Designing a nanobody against an archaeal MIP18 family-like protein

A glutamate projects from a strand of an archaeal MIP18 family-like domain-containing protein, forming an acidic patch with a nearby aspartate and another glutamate. This is the site the nanobody covers. All structures and effects on binding described here are predicted by computation, not measured.

Target sequence: MSEASSAIHRTVARTLRKRKDPHGKSITDPAVLKGVEIDDAGIVELWIRPSNPHCPCCLDDLIDLRGVLKKQRGILACHIEVVGIPQSDRWTAAVNE

Starting nanobody: QVQLQESGGGLVQPGGSLRLSCAASGFTVSDSLMSWVRQAPGEGREWVSYIFRGSSSTYYADSVKGRFTIARDNVKNTLYLLMDSLKSDDTAVYYCARKTSKGPTSDITYGKYVWGQGTQVTVSS

Numbering runs sequentially along each chain rather than by an antibody scheme, and every substitution is in the binder. The patch comprises target Glu37, Asp39 and Glu45. The binder's CDR3 loop reaches into it and pairs with the backbone of target Val36 and Ile38, while CDR2 lies over target Leu76, Ala77 and His79. Each design is built from and compared with the baseline, the best design so far.

Problem: Binder Tyr110 lies against target Ser5, Ile38 and Asp39 and hydrogen-bonds to Asp40. Binder Gly111 pairs with the backbone of target Ile38, and binder Tyr113 hydrogen-bonds to target Asp39. What follows from Tyr110→Lys, Gly111→Ala and Tyr113→Ala?

Solution: The design is computed to be strongly unfavorable, and no reliable binding arrangement emerges. Stripping two tyrosines from the interface is a plausible cause, but their effects are not separated.

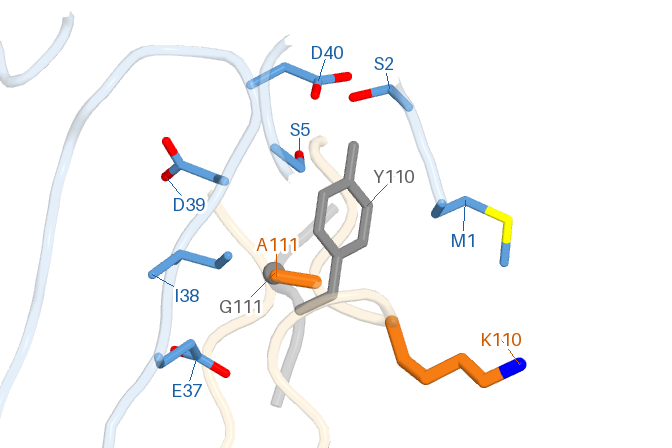
Tyr110→Lys and Gly111→Ala are overlaid on the baseline pose near target Ile38 and Asp40, with old side chains gray, new ones orange and target residues blue. In every panel, a dashed line is a polar contact in that particular model; the discussion ignores those that don't recur across predictions.

Problem: Binder Phe52 rests against target Glu45 and His79, and binder Gly111 pairs with target Ile38. How do Phe52→Arg and Gly111→Asn fare?

Solution: They are expected to reduce affinity. Arginine near a glutamate looks attractive, but the modelled complex is too uncertain to show which substitution is responsible.

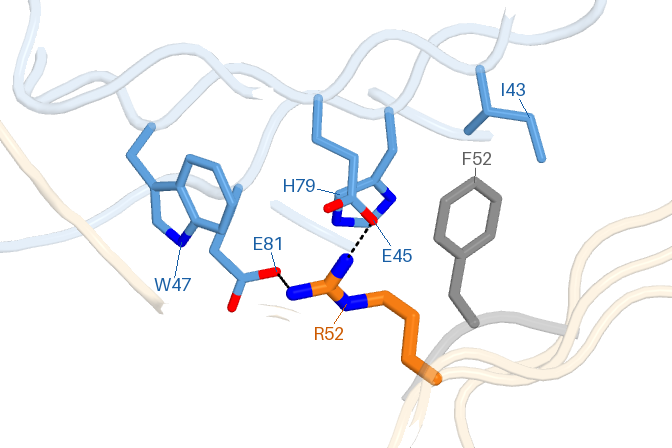
Phe52→Arg is shown with target Glu45, His79 and Glu81.

Problem: Binder Ser57 grazes target His79 and Asn96, while binder Tyr110 meets target Ser5 and Ile38 through Asp40. What do Ser57→Ala and Tyr110→Glu do?

Solution: Predicted affinity is about the same, so the baseline stays. Ala57 remains peripheral, and Glu110 touches target Met1 and hydrogen-bonds to target Ser5, perhaps offsetting the tyrosine's lost contacts.

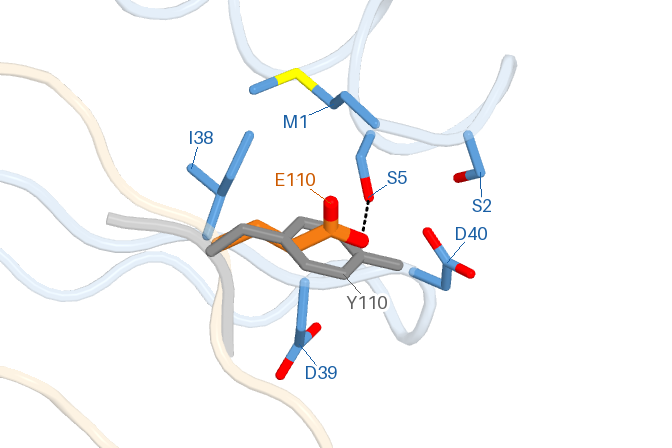
Tyr110→Glu is shown with target Met1, Ser5 and Asp40.

Problem: Binder Thr109 pairs with the backbone of target Val36 and Ile38 and hydrogen-bonds to Glu37. Binder Phe52 covers target Glu45 and His79. What comes of Phe52→Ser with Thr109→Trp?

Solution: The pair is computed to be roughly neutral and is not kept. Ser52 still meets target His79, while Trp109 leans on target Glu37 and retains the backbone pairing, which probably depends little on the side chain.

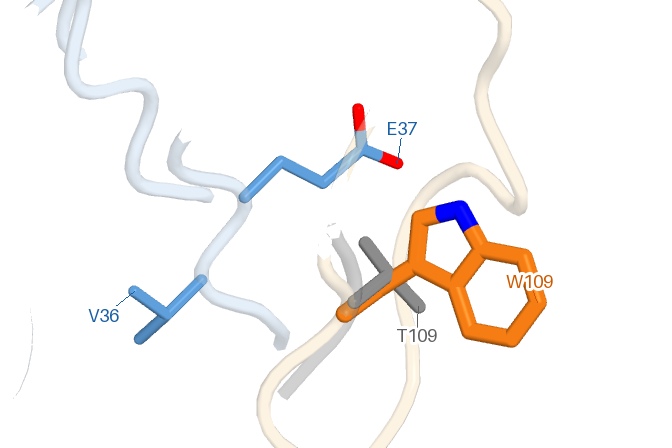
Thr109→Trp appears beside target Val36 and Glu37.

Problem: Binder Thr105 skims target Lys34 and Gly35, and binder Thr109 hydrogen-bonds to target Glu37. What is the effect of Thr105→Gly and Thr109→Arg?

Solution: They are expected neither to help nor to hurt, and the baseline stands. Gly105 gains a backbone hydrogen bond with target Lys34, and Arg109 a salt bridge with target Glu37. The cost of taking these polar groups out of water may cancel the gain.

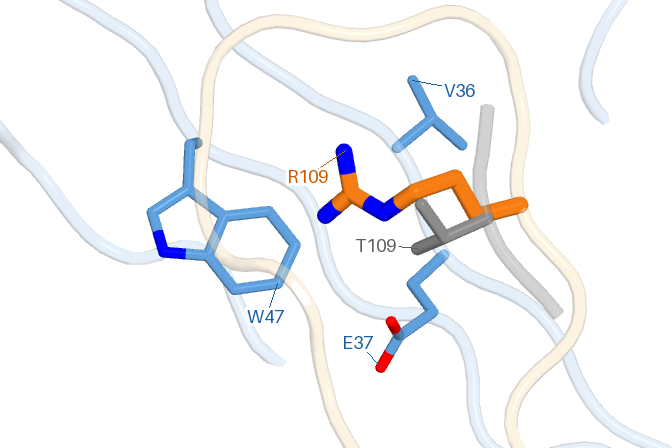
Thr109→Arg is shown with target Val36, Glu37 and Trp47.

Problem: Binder Ser101 and Tyr113 hydrogen-bond to target Glu37 and Asp39, respectively, and binder Gly103 just reaches target Trp47. How does a design with Ser101→Arg, Gly103→Leu and Tyr113→Val compare?

Solution: This combination is expected to hurt. The binder cannot be placed with confidence, so contacts offer no explanation.

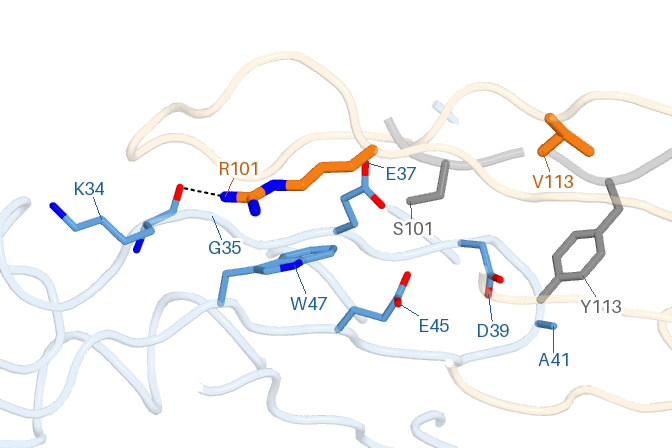
Ser101→Arg and Tyr113→Val appear near target Glu37 and Asp39.

Problem: Binder Phe52 contacts target Glu45 and His79, while binder Thr109 and Gly111 pair with the target strand carrying Ile38. What happens with Phe52→Arg, Thr109→Met and Gly111→Asn?

Solution: The design is expected to reduce affinity sharply and yields no dependable structure. It contains the arginine and asparagine pair already computed to be unfavorable, which probably contributes again.

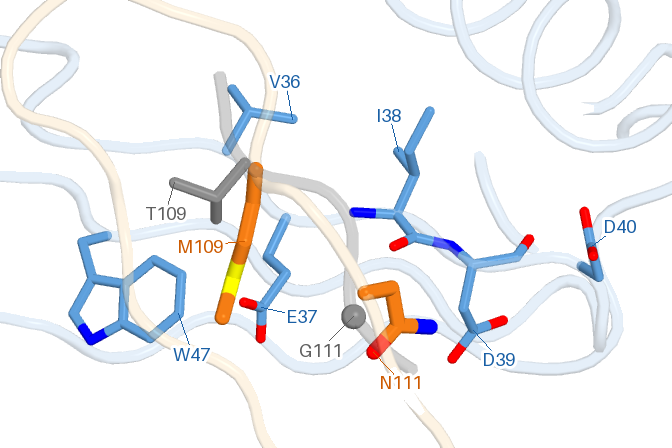
Thr109→Met and Gly111→Asn are overlaid on the baseline pose beside target Val36, Glu37 and Ile38.

Problem: Binder Pro104 sits against target Lys34 and Trp47, and binder Gly111 and Tyr113 bond to target Ile38 and Asp39, respectively. What do Pro104→Lys, Gly111→Arg and Tyr113→Met bring?

Solution: Together they are computed to be unfavorable, with the binding geometry unresolved. Every design so far that removes the ring of binder Tyr113 fares poorly, although each carries other substitutions too.

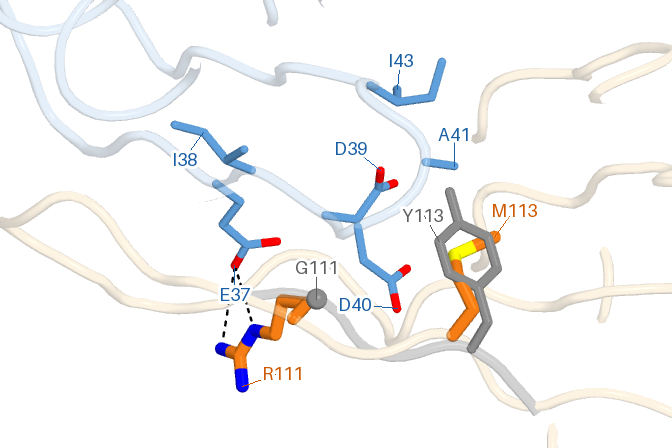
Gly111→Arg and Tyr113→Met are shown with target Ile38 and Asp39.

Problem: Binder Lys99 touches target Glu37, forms salt bridges with Asp39 and Glu45, and hydrogen-bonds to the backbone of Ile43. Binder Gly111 pairs with target Ile38. What results from Lys99→Arg and Gly111→Ala?

Solution: They are expected to enhance affinity, and both enter the baseline. Arg99 keeps the lysine's polar bonds and adds a salt bridge with target Glu37, probably because its broad guanidinium group spans more of the patch. Ala111 keeps the backbone pairing and also touches that glutamate. Either substitution, or both, could account for the gain.

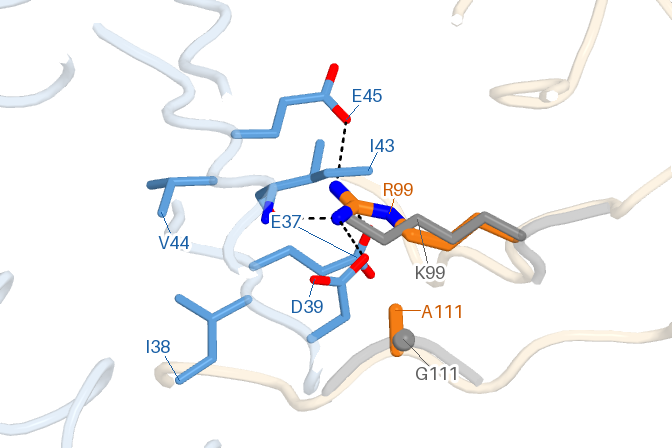
Lys99→Arg and Gly111→Ala appear with target Glu37, Asp39 and Glu45.

Problem: Binder Tyr59 now has no persistent contact, and binder Arg99 bridges the acidic patch. Binder Tyr110 meets target Met1, Ser5 and Ile38 and hydrogen-bonds to His9. How do Tyr59→Phe, Arg99→Met and Tyr110→Met fare?

Solution: The set is expected to hurt. Phe59 settles against target Leu76 and Ala77, and Met110 keeps much of the tyrosine's packing, but Met99 merely touches target Glu45. Losing the salt bridges is the likeliest cost.

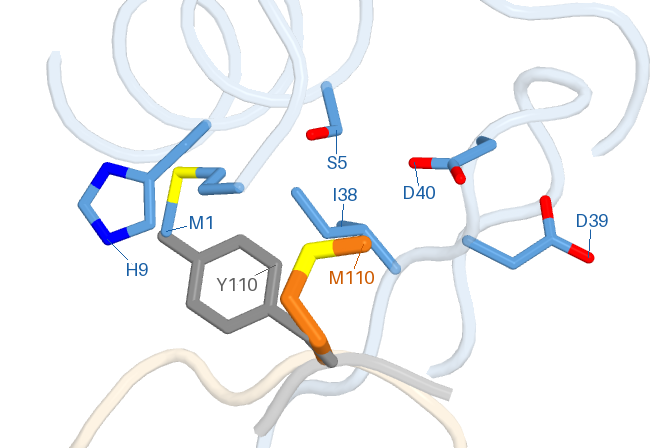
Tyr110→Met is shown with target Met1, Ser5, His9 and Ile38.

Problem: Binder Ser106 brushes target Lys34, and binder Tyr110 contacts target Met1, Ser5, His9 and Ile38. What follows from Ser106→Gly and Tyr110→Ile?

Solution: This design is computed to be favorable and becomes the baseline. Ile110 rests on target Met1 and Ile38, while binder Gly106 and Asp107 gain backbone hydrogen bonds with target Lys34 and Val36, respectively. Glycine may let the loop follow the strand more closely, and isoleucine may suit its nonpolar neighbours.

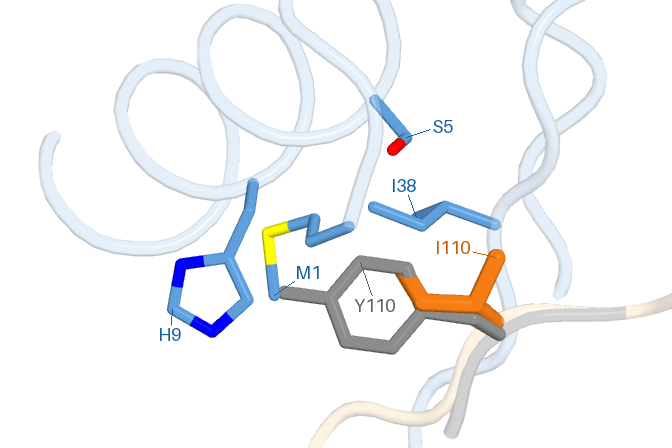
Tyr110→Ile appears among target Met1, Ser5, His9 and Ile38.

Problem: Binder Phe52 lies on target Glu45 and His79, and binder Ile108 nestles among target His9, Ala13, Val36 and Ile38. What do Phe52→Leu and Ile108→Val do?

Solution: They are expected to reduce affinity. Leu52 hardly reaches target His79, Val108 loses target Ala13, and binder Asp107 loses its backbone bond. The smaller side chains seem to fill their places less well.

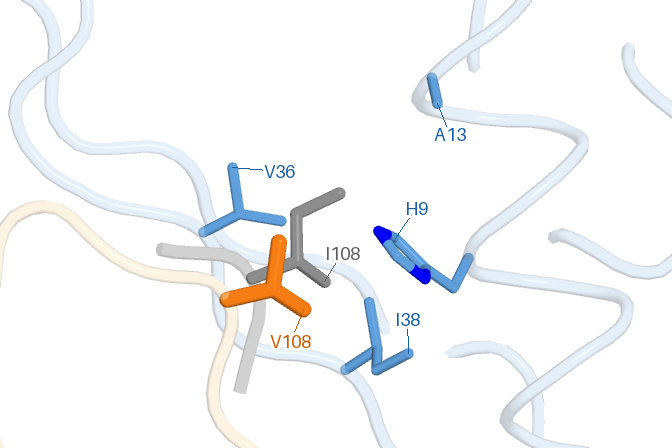
Ile108→Val is shown with target His9, Ala13, Val36 and Ile38.

Problem: Binder Ser101 hydrogen-bonds to target Glu37, and binder Thr105 lightly contacts target Lys34 and Gly35. What comes of Ser101→Arg and Thr105→Val?

Solution: Little change in affinity is expected, and neither is kept. Val105 stays marginal, and Arg101 lies against target Glu37 without a salt bridge, possibly because binder Arg99 already serves that charge.

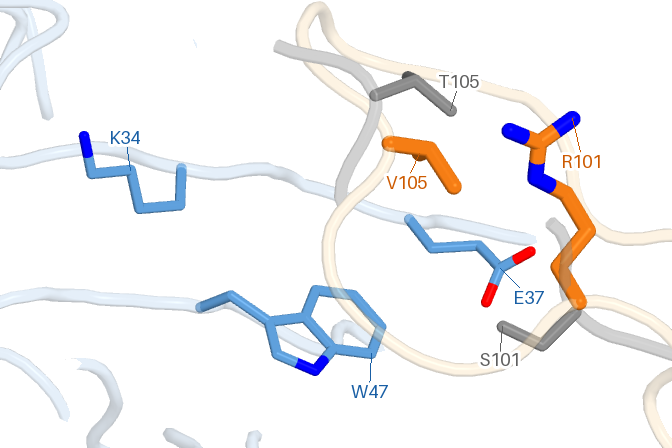
Ser101→Arg and Thr105→Val appear with target Lys34, Glu37 and Trp47.

Problem: Binder Leu33 grazes target Ile43, binder Ser57 hydrogen-bonds to target His79, and binder Asp107 pairs with the backbone of target Val36. How do Leu33→Gly, Ser57→Asp and Asp107→Pro change the prediction?

Solution: They are expected to enhance affinity greatly, and all three join the baseline. Asp57 forms a salt bridge with target Arg66, keeps the hydrogen bond, and fits against target His79 and Asn96. Gly33 makes no lasting contact, and binder Gly106 and Pro107 lose the backbone bonds at their positions. The new charge pair is thus the most plausible source of the gain, though it is not tested alone.

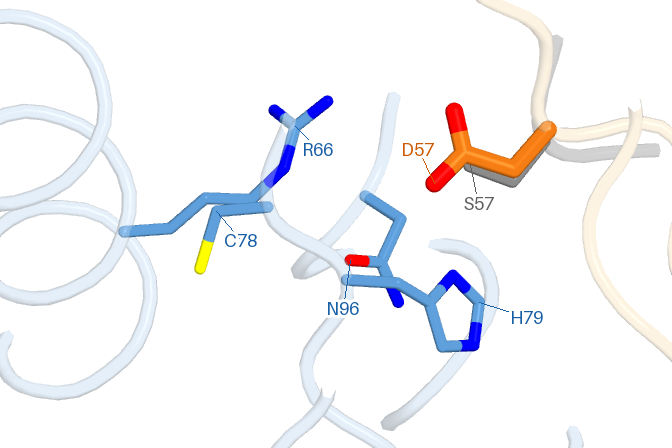
Ser57→Asp is shown with target Arg66, His79 and Asn96.

Problem: Binder Gly106 and Pro107 only skim the target around Gly35 and Val36. What is the effect of Gly106→Ile and Pro107→Leu?

Solution: The computed effect is about neutral, leaving the baseline in place. Ile106 stays at the fringe, while Leu107 touches the target's Leu33 and restores backbone pairing with target Val36. This stretch appears to tolerate varied side chains.

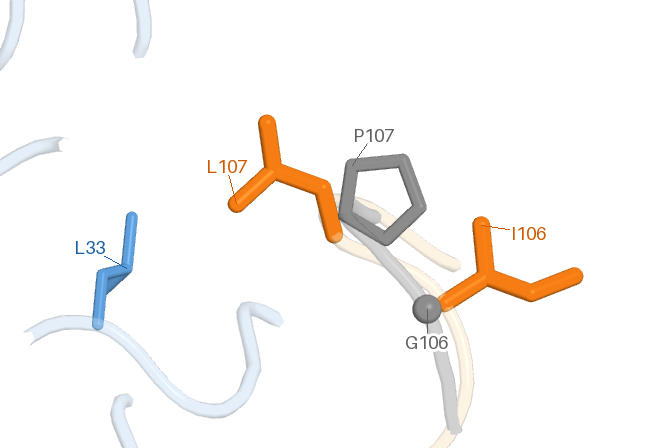
Gly106→Ile and Pro107→Leu appear with target Leu33.

Problem: Binder Phe52 now covers target Ile43, Ala77, Cys78 and His79. Binder Pro107 brushes target Gly35 and Val36, and binder Tyr113 hydrogen-bonds to target Asp39. What happens with Phe52→Leu, Pro107→Val and Tyr113→His?

Solution: The design is computed to be highly unfavorable. Val107 and His113 preserve the old contacts, but Leu52 retains only target His79, which binder Asp57 no longer holds. Leucine may fit poorly here, as its earlier appearance also suggests. Size alone is an incomplete explanation, since serine is tolerated in another background.

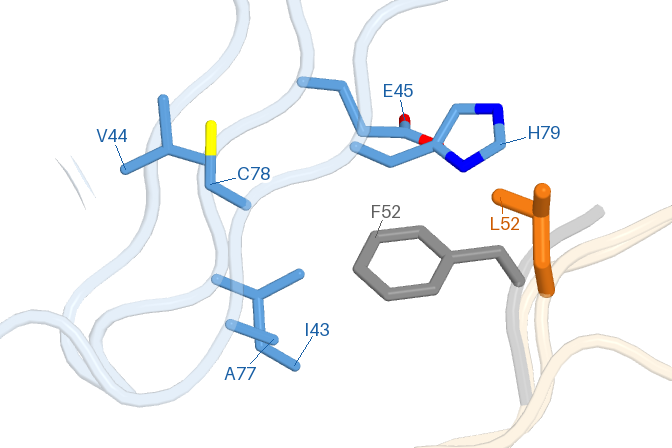
Phe52→Leu is shown with target Ile43, Ala77, Cys78 and His79.

Problem: Binder Asp57 engages target Arg66, His79 and Asn96, and binder Tyr59 rests on target Leu76 and Ala77. How do Asp57→Asn and Tyr59→Met fare?

Solution: They are expected to hurt a great deal. Asn57 loses the salt bridge and hydrogen bond, and Met59 keeps only target Ala77. Asparagine resembles aspartate in shape but is neutral, which points to charge as the cause, although the lost ring may contribute.

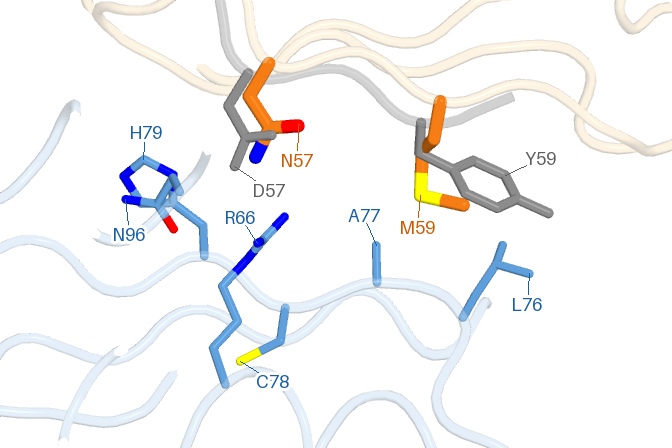
Asp57→Asn and Tyr59→Met appear with target Arg66, Leu76, Ala77 and His79.

The best design overall carries Leu33→Gly, Ser57→Asp, Lys99→Arg, Ser106→Gly, Asp107→Pro, Tyr110→Ile and Gly111→Ala. It is computed to be far more favorable than the start, and its interface is predicted with confidence.

Final nanobody: QVQLQESGGGLVQPGGSLRLSCAASGFTVSDSGMSWVRQAPGEGREWVSYIFRGSSDTYYADSVKGRFTIARDNVKNTLYLLMDSLKSDDTAVYYCARRTSKGPTGPITIAKYVWGQGTQVTVSS

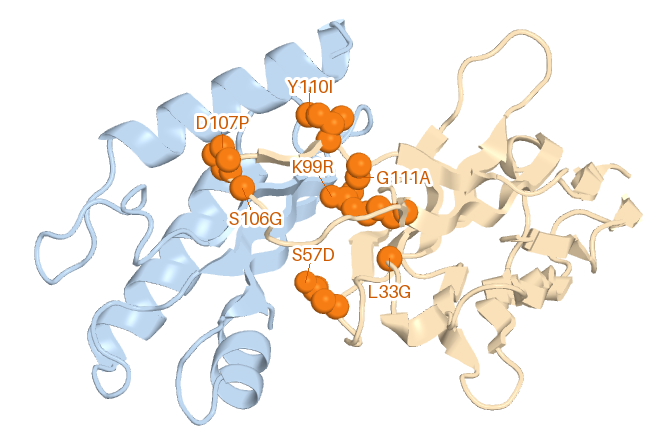
The whole final complex shows the target in pale blue and the binder in pale orange, with side chains that differ from the start as orange spheres.

The predictions favor a binder with two well-placed charges: arginine at position 99 facing the acidic patch around target Glu37 and Asp39, and aspartate at 57 facing target Arg66 and His79. They also favor backbone pairing from binder positions 109 and 111 to the target strand bearing Val36 and Ile38. Position 109 accepts threonine, tryptophan or arginine, whereas 111 appears to need something small, such as alanine or glycine.

Around these anchors, the favored binder has isoleucines at 108 and 110 against the target's first helix and amino terminus, phenylalanine at 52 and tyrosine at 59 near target Ala77, and tyrosine at 113 on target Asp39. Binder positions 105 to 107 are more permissive. Because the substitutions come in groups, these preferences are inferences, but the predictions argue against neutralizing 57 or 99, placing leucine or arginine at 52, shortening 108, putting asparagine or arginine at 111, or removing the ring at 113.